User: The target is Endonuclease I from Gammaproteobacteria.

Target sequence: MTSKTRNRLLAILIAVTTTSCNAEKGQTRLKEYMEVFPYFWGEVYARGGETLYCGRKFGANKGKGINIEHVFPMAWAMKAEGCSSRKQCRRSSSRFNRIEADLHNLYPSRSHINEARGAMPYGMVDGERRRFGPCDFEVNERKRRVEPRPASRGNIARAMFYMHETYGLKIFKRQGKLLKRWNLEDPPDREEQRRNERIEKIQGTRNRFIDAPDAAEKLAF

Starting binder sequence: MTKEEKEITIEINKMIIKLYKFLIKMFEKMKNELPSHTIVVMGTTLEQFLEYMIKELEEDIKELRK

Predicted starting complex, target first:
């Protein structure tokens, strides 16, 4: 093989690699949300886990009353896409479908806690009331804020950073500042690192804020 | 759609929701009585799919009532 021919093959390889890296941001293996279900329950949480907001442990058979929480709310993603409804978004936007199906944004939750959070922003809530029994999750509907338990705050922050960076989804400045604090106060543990590994095997992407949490300091909100 | 057509569609969707809720109960019972890993994963996946379909039907009812 001549040097000229080798150099032309190298240029083609570089061009293909560069084009592929910039073609579609985010995960592309899960085309829609329904495809998530066997991977989420059969692989990511195949041996059970803990619910995000309440810390309720569950085994391989999760039982009743545990569903899937989108940490970055799909109501915000729907608005960013300019859709009139969730169903219309799913029909008209492959990008929305990839966002909705991104495992890095998905955590197990008690169903009634997930419903109570709705699409409310995370924040700190004064005047604690135990609305949800032993679950350390506070809601202020008037101020539209939810305060999750301390042990979930790092997981939440890193999922939010990933969704912001990967899909260009907006995080307003005051929430972004709070999430940076949560990331520092609640660094990744071993289970979050193993979760990142399992998700990479499924969808081909990592949450880099789990691998290098300090990277979040460079985010601008 | 006419008002009558909307009302019939709403009632059909309610009946399908009832059926899906019954199937979820059956899969929960199956998982508890026959808890092999395969049965648990398949049962949980089917329950999640049915819950997704129920939410879609509930949203359709909301849209028809606007």
């Amino acid at each position: 093989m001549t040097s000229k021919t080798r150099n032309r093959l190298l240029a083609i390889l570089i061009a293909v690699t560069t084009t592929s890296c910039n073609a579609e941001k985010g995960q592309t293996r899960l085309k829609e949300y329904m495809e998530v279900f066997p991977y989420f329950w059969g692989e990511v949480y195949a041996r059970g886990g803990e619910t995000l907001y309440c810390g309720r442990k569950f085994g391989a058979n999760k039982g009743k009353g545990i569903n899937i929480e989108h940490v970055f709310p799909m109501a915000w993603a729907m608005k960013a896409e300019g859709c009139s409804s969730r169903k219309q978004c799913r029909r008209s936007s492959s990008r929305f479908n990839r966002i909705e199906a991104d495992l890095h944004n998905l955590y197990p939750s008690r169903s009634h806690i997930n419903e109570a959070r709705g699409a409310m922003p995370y924040g700190m809530v004064d005047g604690e009331r135990r609305r949800f029994g032993p679950c350390d999750f506070e809601v202020n509907e008037r101020k539209r804020r939810v305060e999750p338990r301390p042990a979930s705050r790092g997981n939440i922050a890193r999922a939010m950073f990933y969704m912001h960076e990967t899909y260009g989804l907006k995080i307003f400045k005051r929430q972004g500042k709070l999430l940076k604090r949560w990331n520092l106060e609640d660094p990744p543990d071993r289970e979050e690192q193993r979760r990142n590994e399992r998700i990479e095997k499924i969808q081909g992407t990592r949450n880099r804020f789990i691998d290098a949490p300090d990277a979040a300091e460079k985010l601008a909100f | 759609m006419t008002k009558e057509e909307k009302e019939i569609t709403i009632e059909i969707n309610k009946m399908i929701i009832k059926l899906y809720k019954f199937l979820i109960k059956m899969f929960e019972k199956m998982k508890n009585e026959l808890p092999s890993h395969t049965i648990v994963v398949m049962g949980t996946t089917l329950e999640q799919f049915l819950e997704y379909m129920i939410k879609e039907l509930e949203e359709d009812i909301k849209e028809l009532r606007k």

Reply: All structures and binding effects discussed here are computed predictions, not laboratory measurements.

User: Binder Q48, in helix 2, touches target F37 and W41 and hydrogen-bonds to W41. With Q48I, is the complex more or less stable?

Reply: About equally stable, by prediction, so the baseline stays. Isoleucine loses the hydrogen bond but keeps both rings and adds target K62 and I66. Elsewhere, binder K31 and T45 lose their packing against target N61 and P38, respectively. In this sequence, gains and losses may cancel.

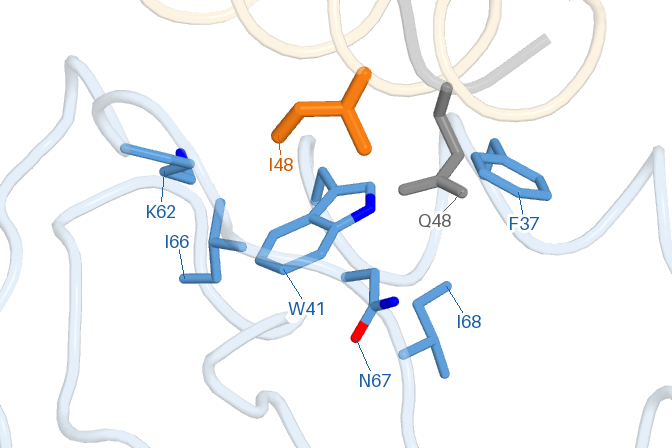
Q48I, with the old side chain gray, the new one orange, and target F37, W41, K62, I66, N67 and I68 blue. Each close-up shows one of several predicted models, with close polar atoms joined by dashes; the description keeps to bonds found in a majority of the models.

User: Binder Y52, in helix 2, lies against target Y33, M34 and F37 and hydrogen-bonds to R90. Does Y52K damage the interface?

Reply: Yes, predicted binding suffers greatly, and Y52 stays. The variant cannot be placed reliably, so its contacts are unknown. Lysine probably replaces the ring poorly on this hydrophobic patch, and it brings positive charge near target R90.

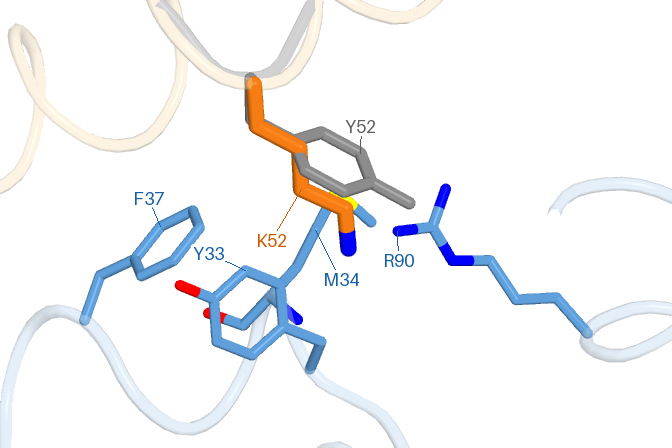
Y52K, overlaid on the baseline's pose, with target Y33, M34, F37 and R90.

User: Binder K31, in helix 1, touches and hydrogen-bonds to target N61. Would you expect K31S to loosen the binder's hold?

Reply: Yes, the modelled hold loosens, so K31 remains. Serine makes no lasting target contact, probably because it is too short to reach the loop carrying N61.

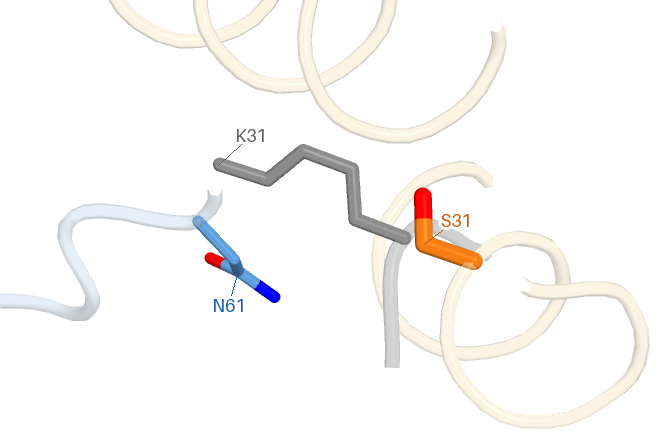
K31S beside target N61.

User: Binder M53, in helix 2, has no consistent contact with the target. Rate M53F as positive, negative or null for affinity.

Reply: Positive, by prediction, and the edit enters the baseline. F53 rests against target M34. The rigid ring likely extends the binder's hydrophobic face over that methionine.

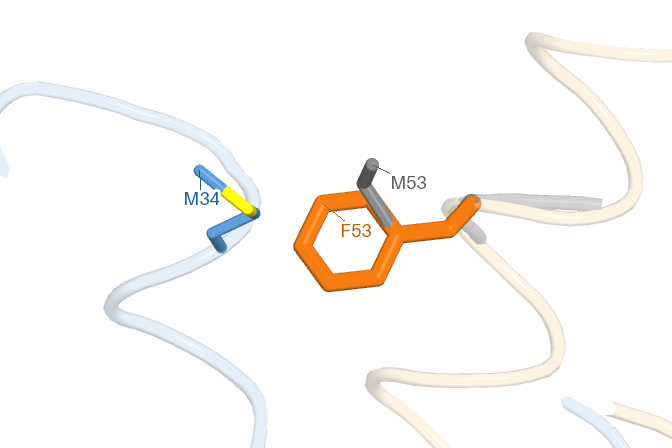
M53F beside target M34.

User: Binder H37, in helix 2, only grazes target A46. Does H37T strengthen, weaken or preserve binding?

Reply: It weakens binding sharply, by this prediction, so H37 stays. Threonine has no persistent target contact, but losing so faint a touch does not explain so large a drop.

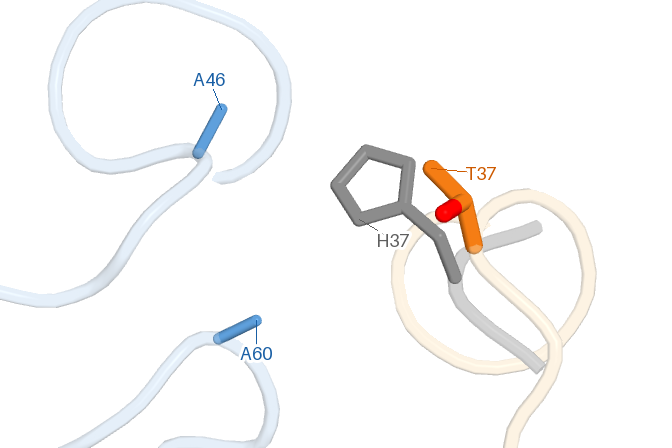
H37T with target A46 and A60.

User: Binder T45, in helix 2, meets target F37 and P38. If T45I goes in, is the complex more or less stable?

Reply: More stable, as computed, and T45I joins M53F in the baseline. I45 keeps target P38 but leaves F37, while binder F49 now reaches P38 too. A compact nonpolar side chain probably suits the proline ring better than a hydroxyl does, and may help F49 settle.

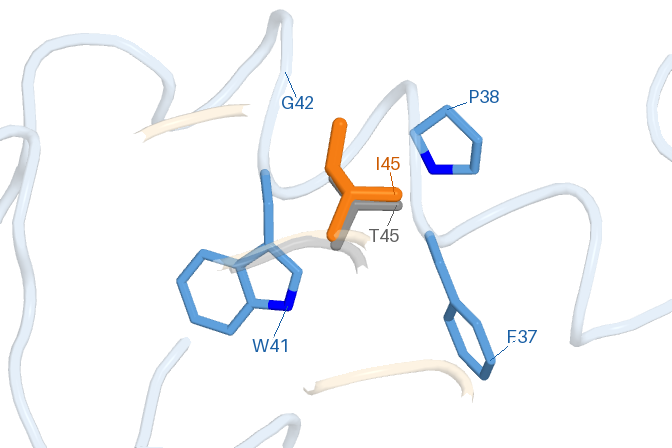
T45I with target F37, P38, W41 and G42.

User: Binder Q48 now touches target I68 as well as F37 and W41, still hydrogen-bonding to W41. Can you tell me whether Q48S harms the interface?

Reply: Yes, binding is predicted to suffer, and the edit is dropped. Serine keeps the hydrogen bond and the F37 contact but no longer nestles against W41 or I68. This suggests that glutamine's length matters alongside its polar tip.

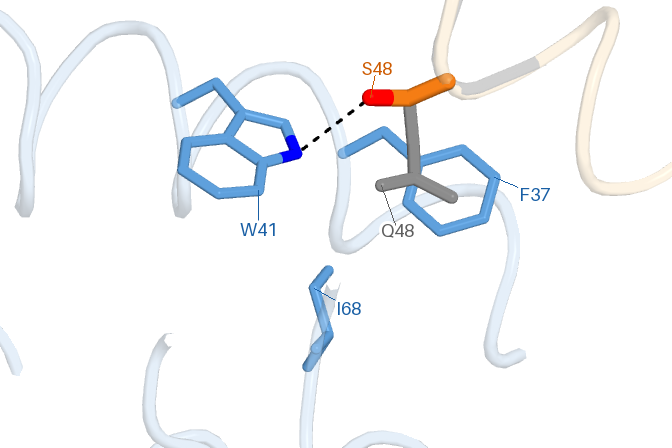
Q48S with target F37, W41 and I68.

User: Binder F49, in helix 2, covers target M34, F37 and P38. Would F49Q loosen the hold?

Reply: Yes, the predicted hold is much looser, so F49 stays. Glutamine retains M34 and F37 but loses P38, and binder Q48 parts from target I68. A polar amide is probably a poor substitute for a broad ring on this nonpolar surface.

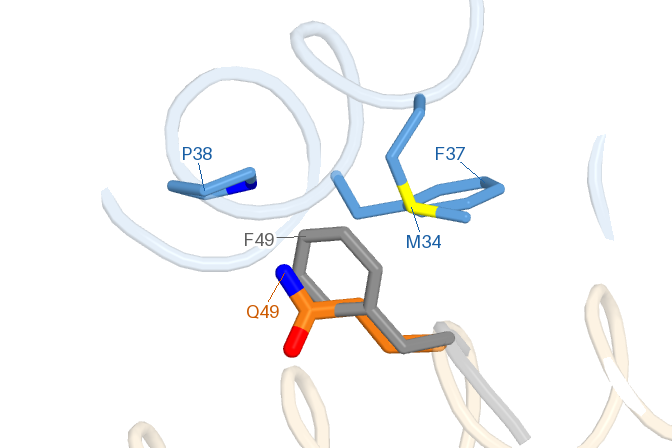
F49Q with target M34, F37 and P38.

User: At that same patch of target M34, F37 and P38, is F49Y positive, negative or null for affinity?

Reply: Null, by prediction, leaving the baseline unchanged. Tyrosine keeps those contacts and adds a hydrogen bond to the M34 backbone. The ring seems to be what counts, and the new bond may only repay the cost of taking the hydroxyl out of water.

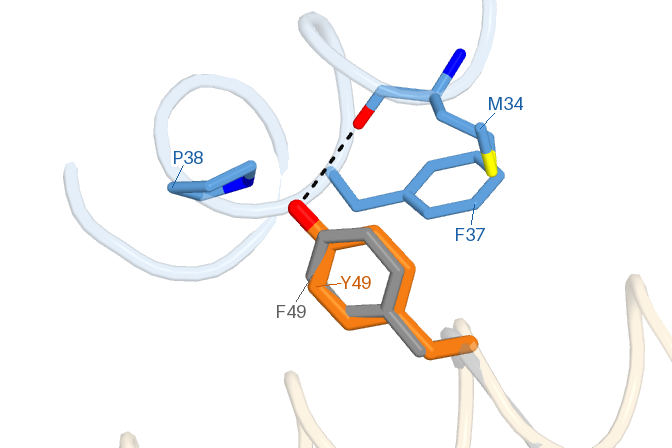
F49Y with target M34, F37 and P38.

User: Binder I45 sits against target P38. What is your best estimate for I45W: stronger, weaker or preserved binding?

Reply: Far weaker, by the computed estimate, so I45 is kept. Tryptophan touches target F37, P38 and W41. Binder V41 gains packing against target G42, while binder E28 loses target K64. The bulky ring may shift the binder's seating, which would explain a poorer outcome despite wider local contact.

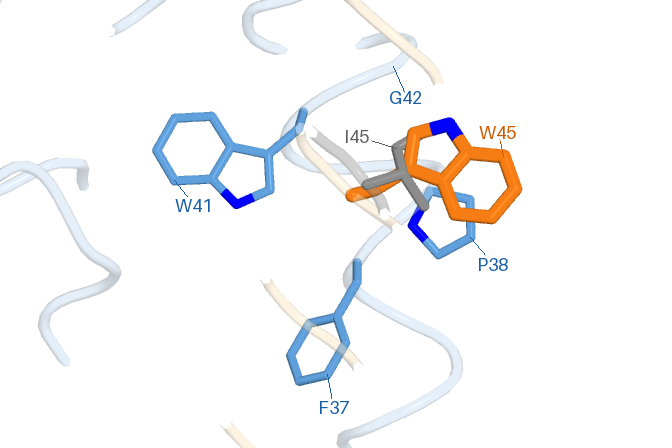
I45W with target F37, P38, W41 and G42.

User: Binder V41, in helix 2, lightly brushes target W41, G42 and A46. Does V41K make the complex more or less stable?

Reply: About equally stable in the model, and the baseline keeps valine. Lysine lies against target G42. This position is probably peripheral enough for the charged tip to stay in water.

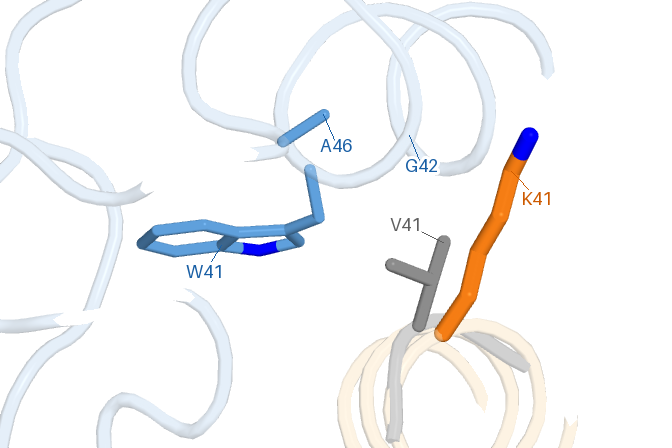
V41K with target W41, G42 and A46.

User: Binder D60, in helix 2, forms a salt bridge with target K87. Does D60T damage the interface?

Reply: No, binding is expected to hold, though D60 stays in the baseline. Threonine hydrogen-bonds to K87, so a neutral polar partner appears sufficient here.

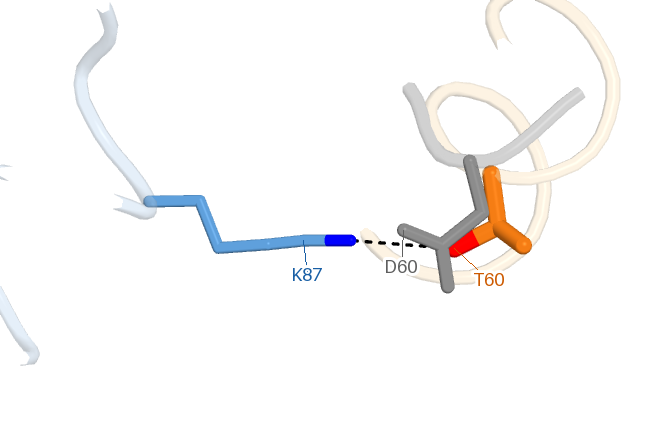
D60T beside target K87.

User: Binder Q48 touches target F37, W41 and I68, with its hydrogen bond to W41. Would you expect Q48I to loosen the hold of the current baseline?

Reply: Yes, the predicted hold loosens greatly, and Q48 stays. No dependable bound arrangement emerges, so contacts cannot explain it. The same edit is neutral in the starting binder, which lacks M53F and T45I. Together these may favor a fit that relies more on glutamine, but their separate roles are unresolved.

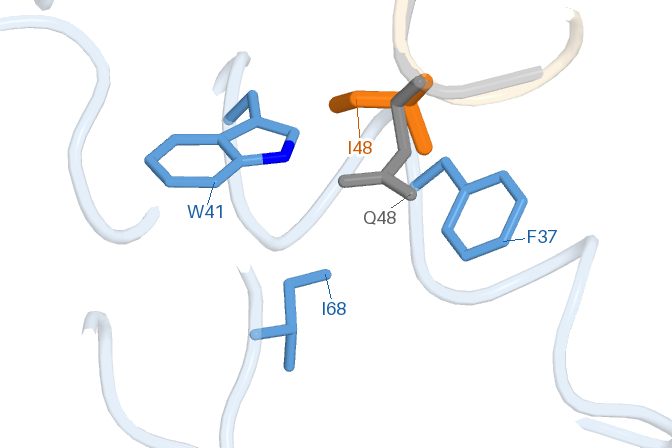
Q48I, overlaid on the baseline's pose, with target F37, W41 and I68.

User: Given those same glutamine contacts with target F37, W41 and I68, rate Q48H as positive, negative or null for affinity.

Reply: Strongly negative, by prediction, so the baseline stands. Histidine keeps them all, including the hydrogen bond, and adds target N67, while binder N32 loses its hydrogen bond to target N61. The local contacts do not account for the drop. Perhaps the stiffer ring fits only by displacing the binder elsewhere.

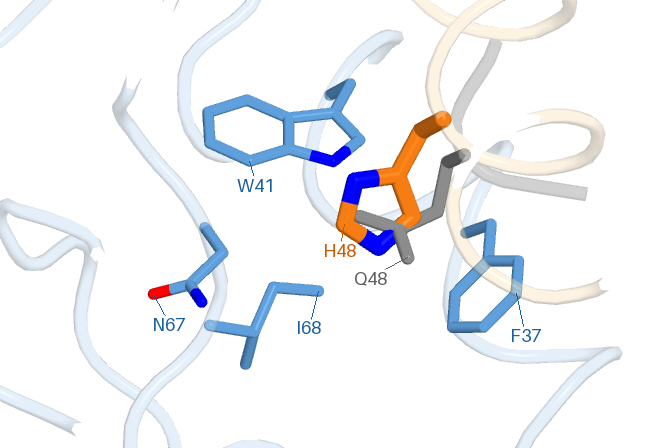
Q48H with target F37, W41, N67 and I68.

User: Binder F49 spans target M34, F37 and P38. Does F49M strengthen, weaken or preserve binding?

Reply: It weakens binding greatly, as modelled, and is not carried forward. Like glutamine here, methionine keeps M34 and F37 but misses P38, and binder Q48 loses target I68. Hydrophobicity alone seems insufficient without the flat ring that phenylalanine and tyrosine share.

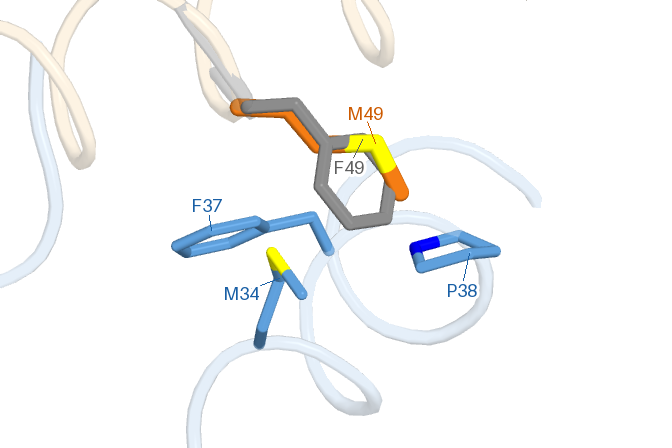
F49M with target M34, F37 and P38.

User: Binder Y52 now rests against target Y33, M34, F37 and R90. With Y52V, is the complex more or less stable?

Reply: Much less stable, by prediction, so Y52 remains. Valine keeps Y33, M34 and F37 but not R90. Binder K31 also loses its hydrogen bond to target N61, and binder V40 and F49 lose target A60 and P38, respectively. The large ring may help seat the whole interface.

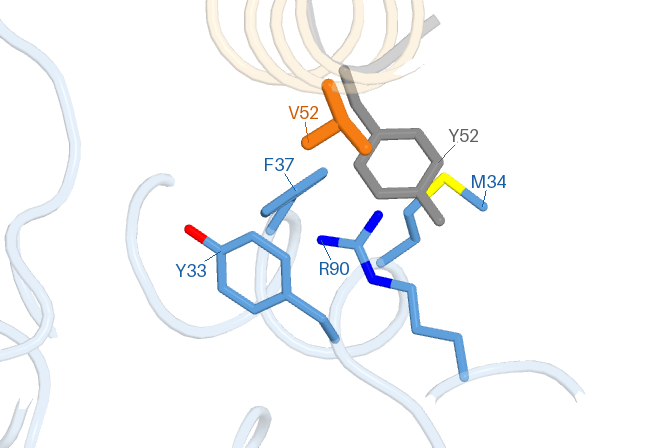
Y52V with target Y33, M34, F37 and R90.

User: Which design comes out best overall?

Reply: The baseline carrying M53F and T45I, which is predicted to bind far better than the starting binder and has a confidently modelled interface.

Final binder sequence: MTKEEKEITIEINKMIIKLYKFLIKMFEKMKNELPSHTIVVMGTILEQFLEYFIKELEEDIKELRK

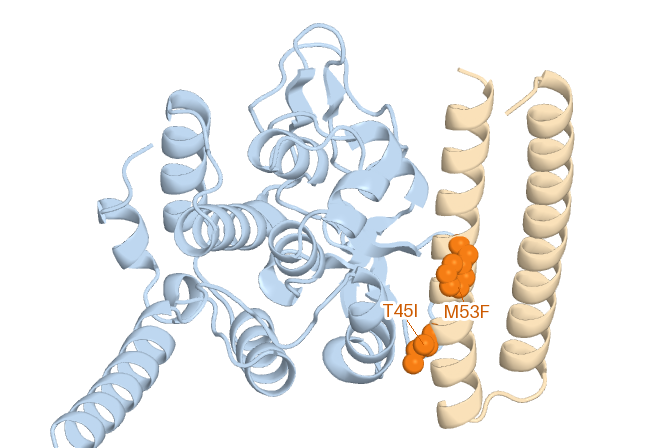
The final complex, with the target pale blue, the binder pale orange, and the side chains changed by T45I and M53F as orange spheres.

User: What does this target want from a binder?

Reply: The predictions favor a largely hydrophobic face on binder helix 2, set against target Y33, M34, F37, P38 and W41. That means an aromatic ring at binder position 49, either phenylalanine or tyrosine, with Y52 reaching target R90, F53 against target M34, and a compact I45 against target P38. At binder position 48 they favor glutamine, which combines reach with a hydrogen bond to target W41.

Around this core, they favor keeping binder K31 for its bond to target N61, and binder H37 for reasons the contacts leave unclear. Binder E56 and D60 pair with target R90 and K87, although E56 is untested and position 60 accepts threonine. Binder position 41 tolerates lysine.

On the binder, the predictions argue against removing the rings at 49 or 52, putting tryptophan at 45, shortening K31, or replacing Q48 once I45 and F53 are in place.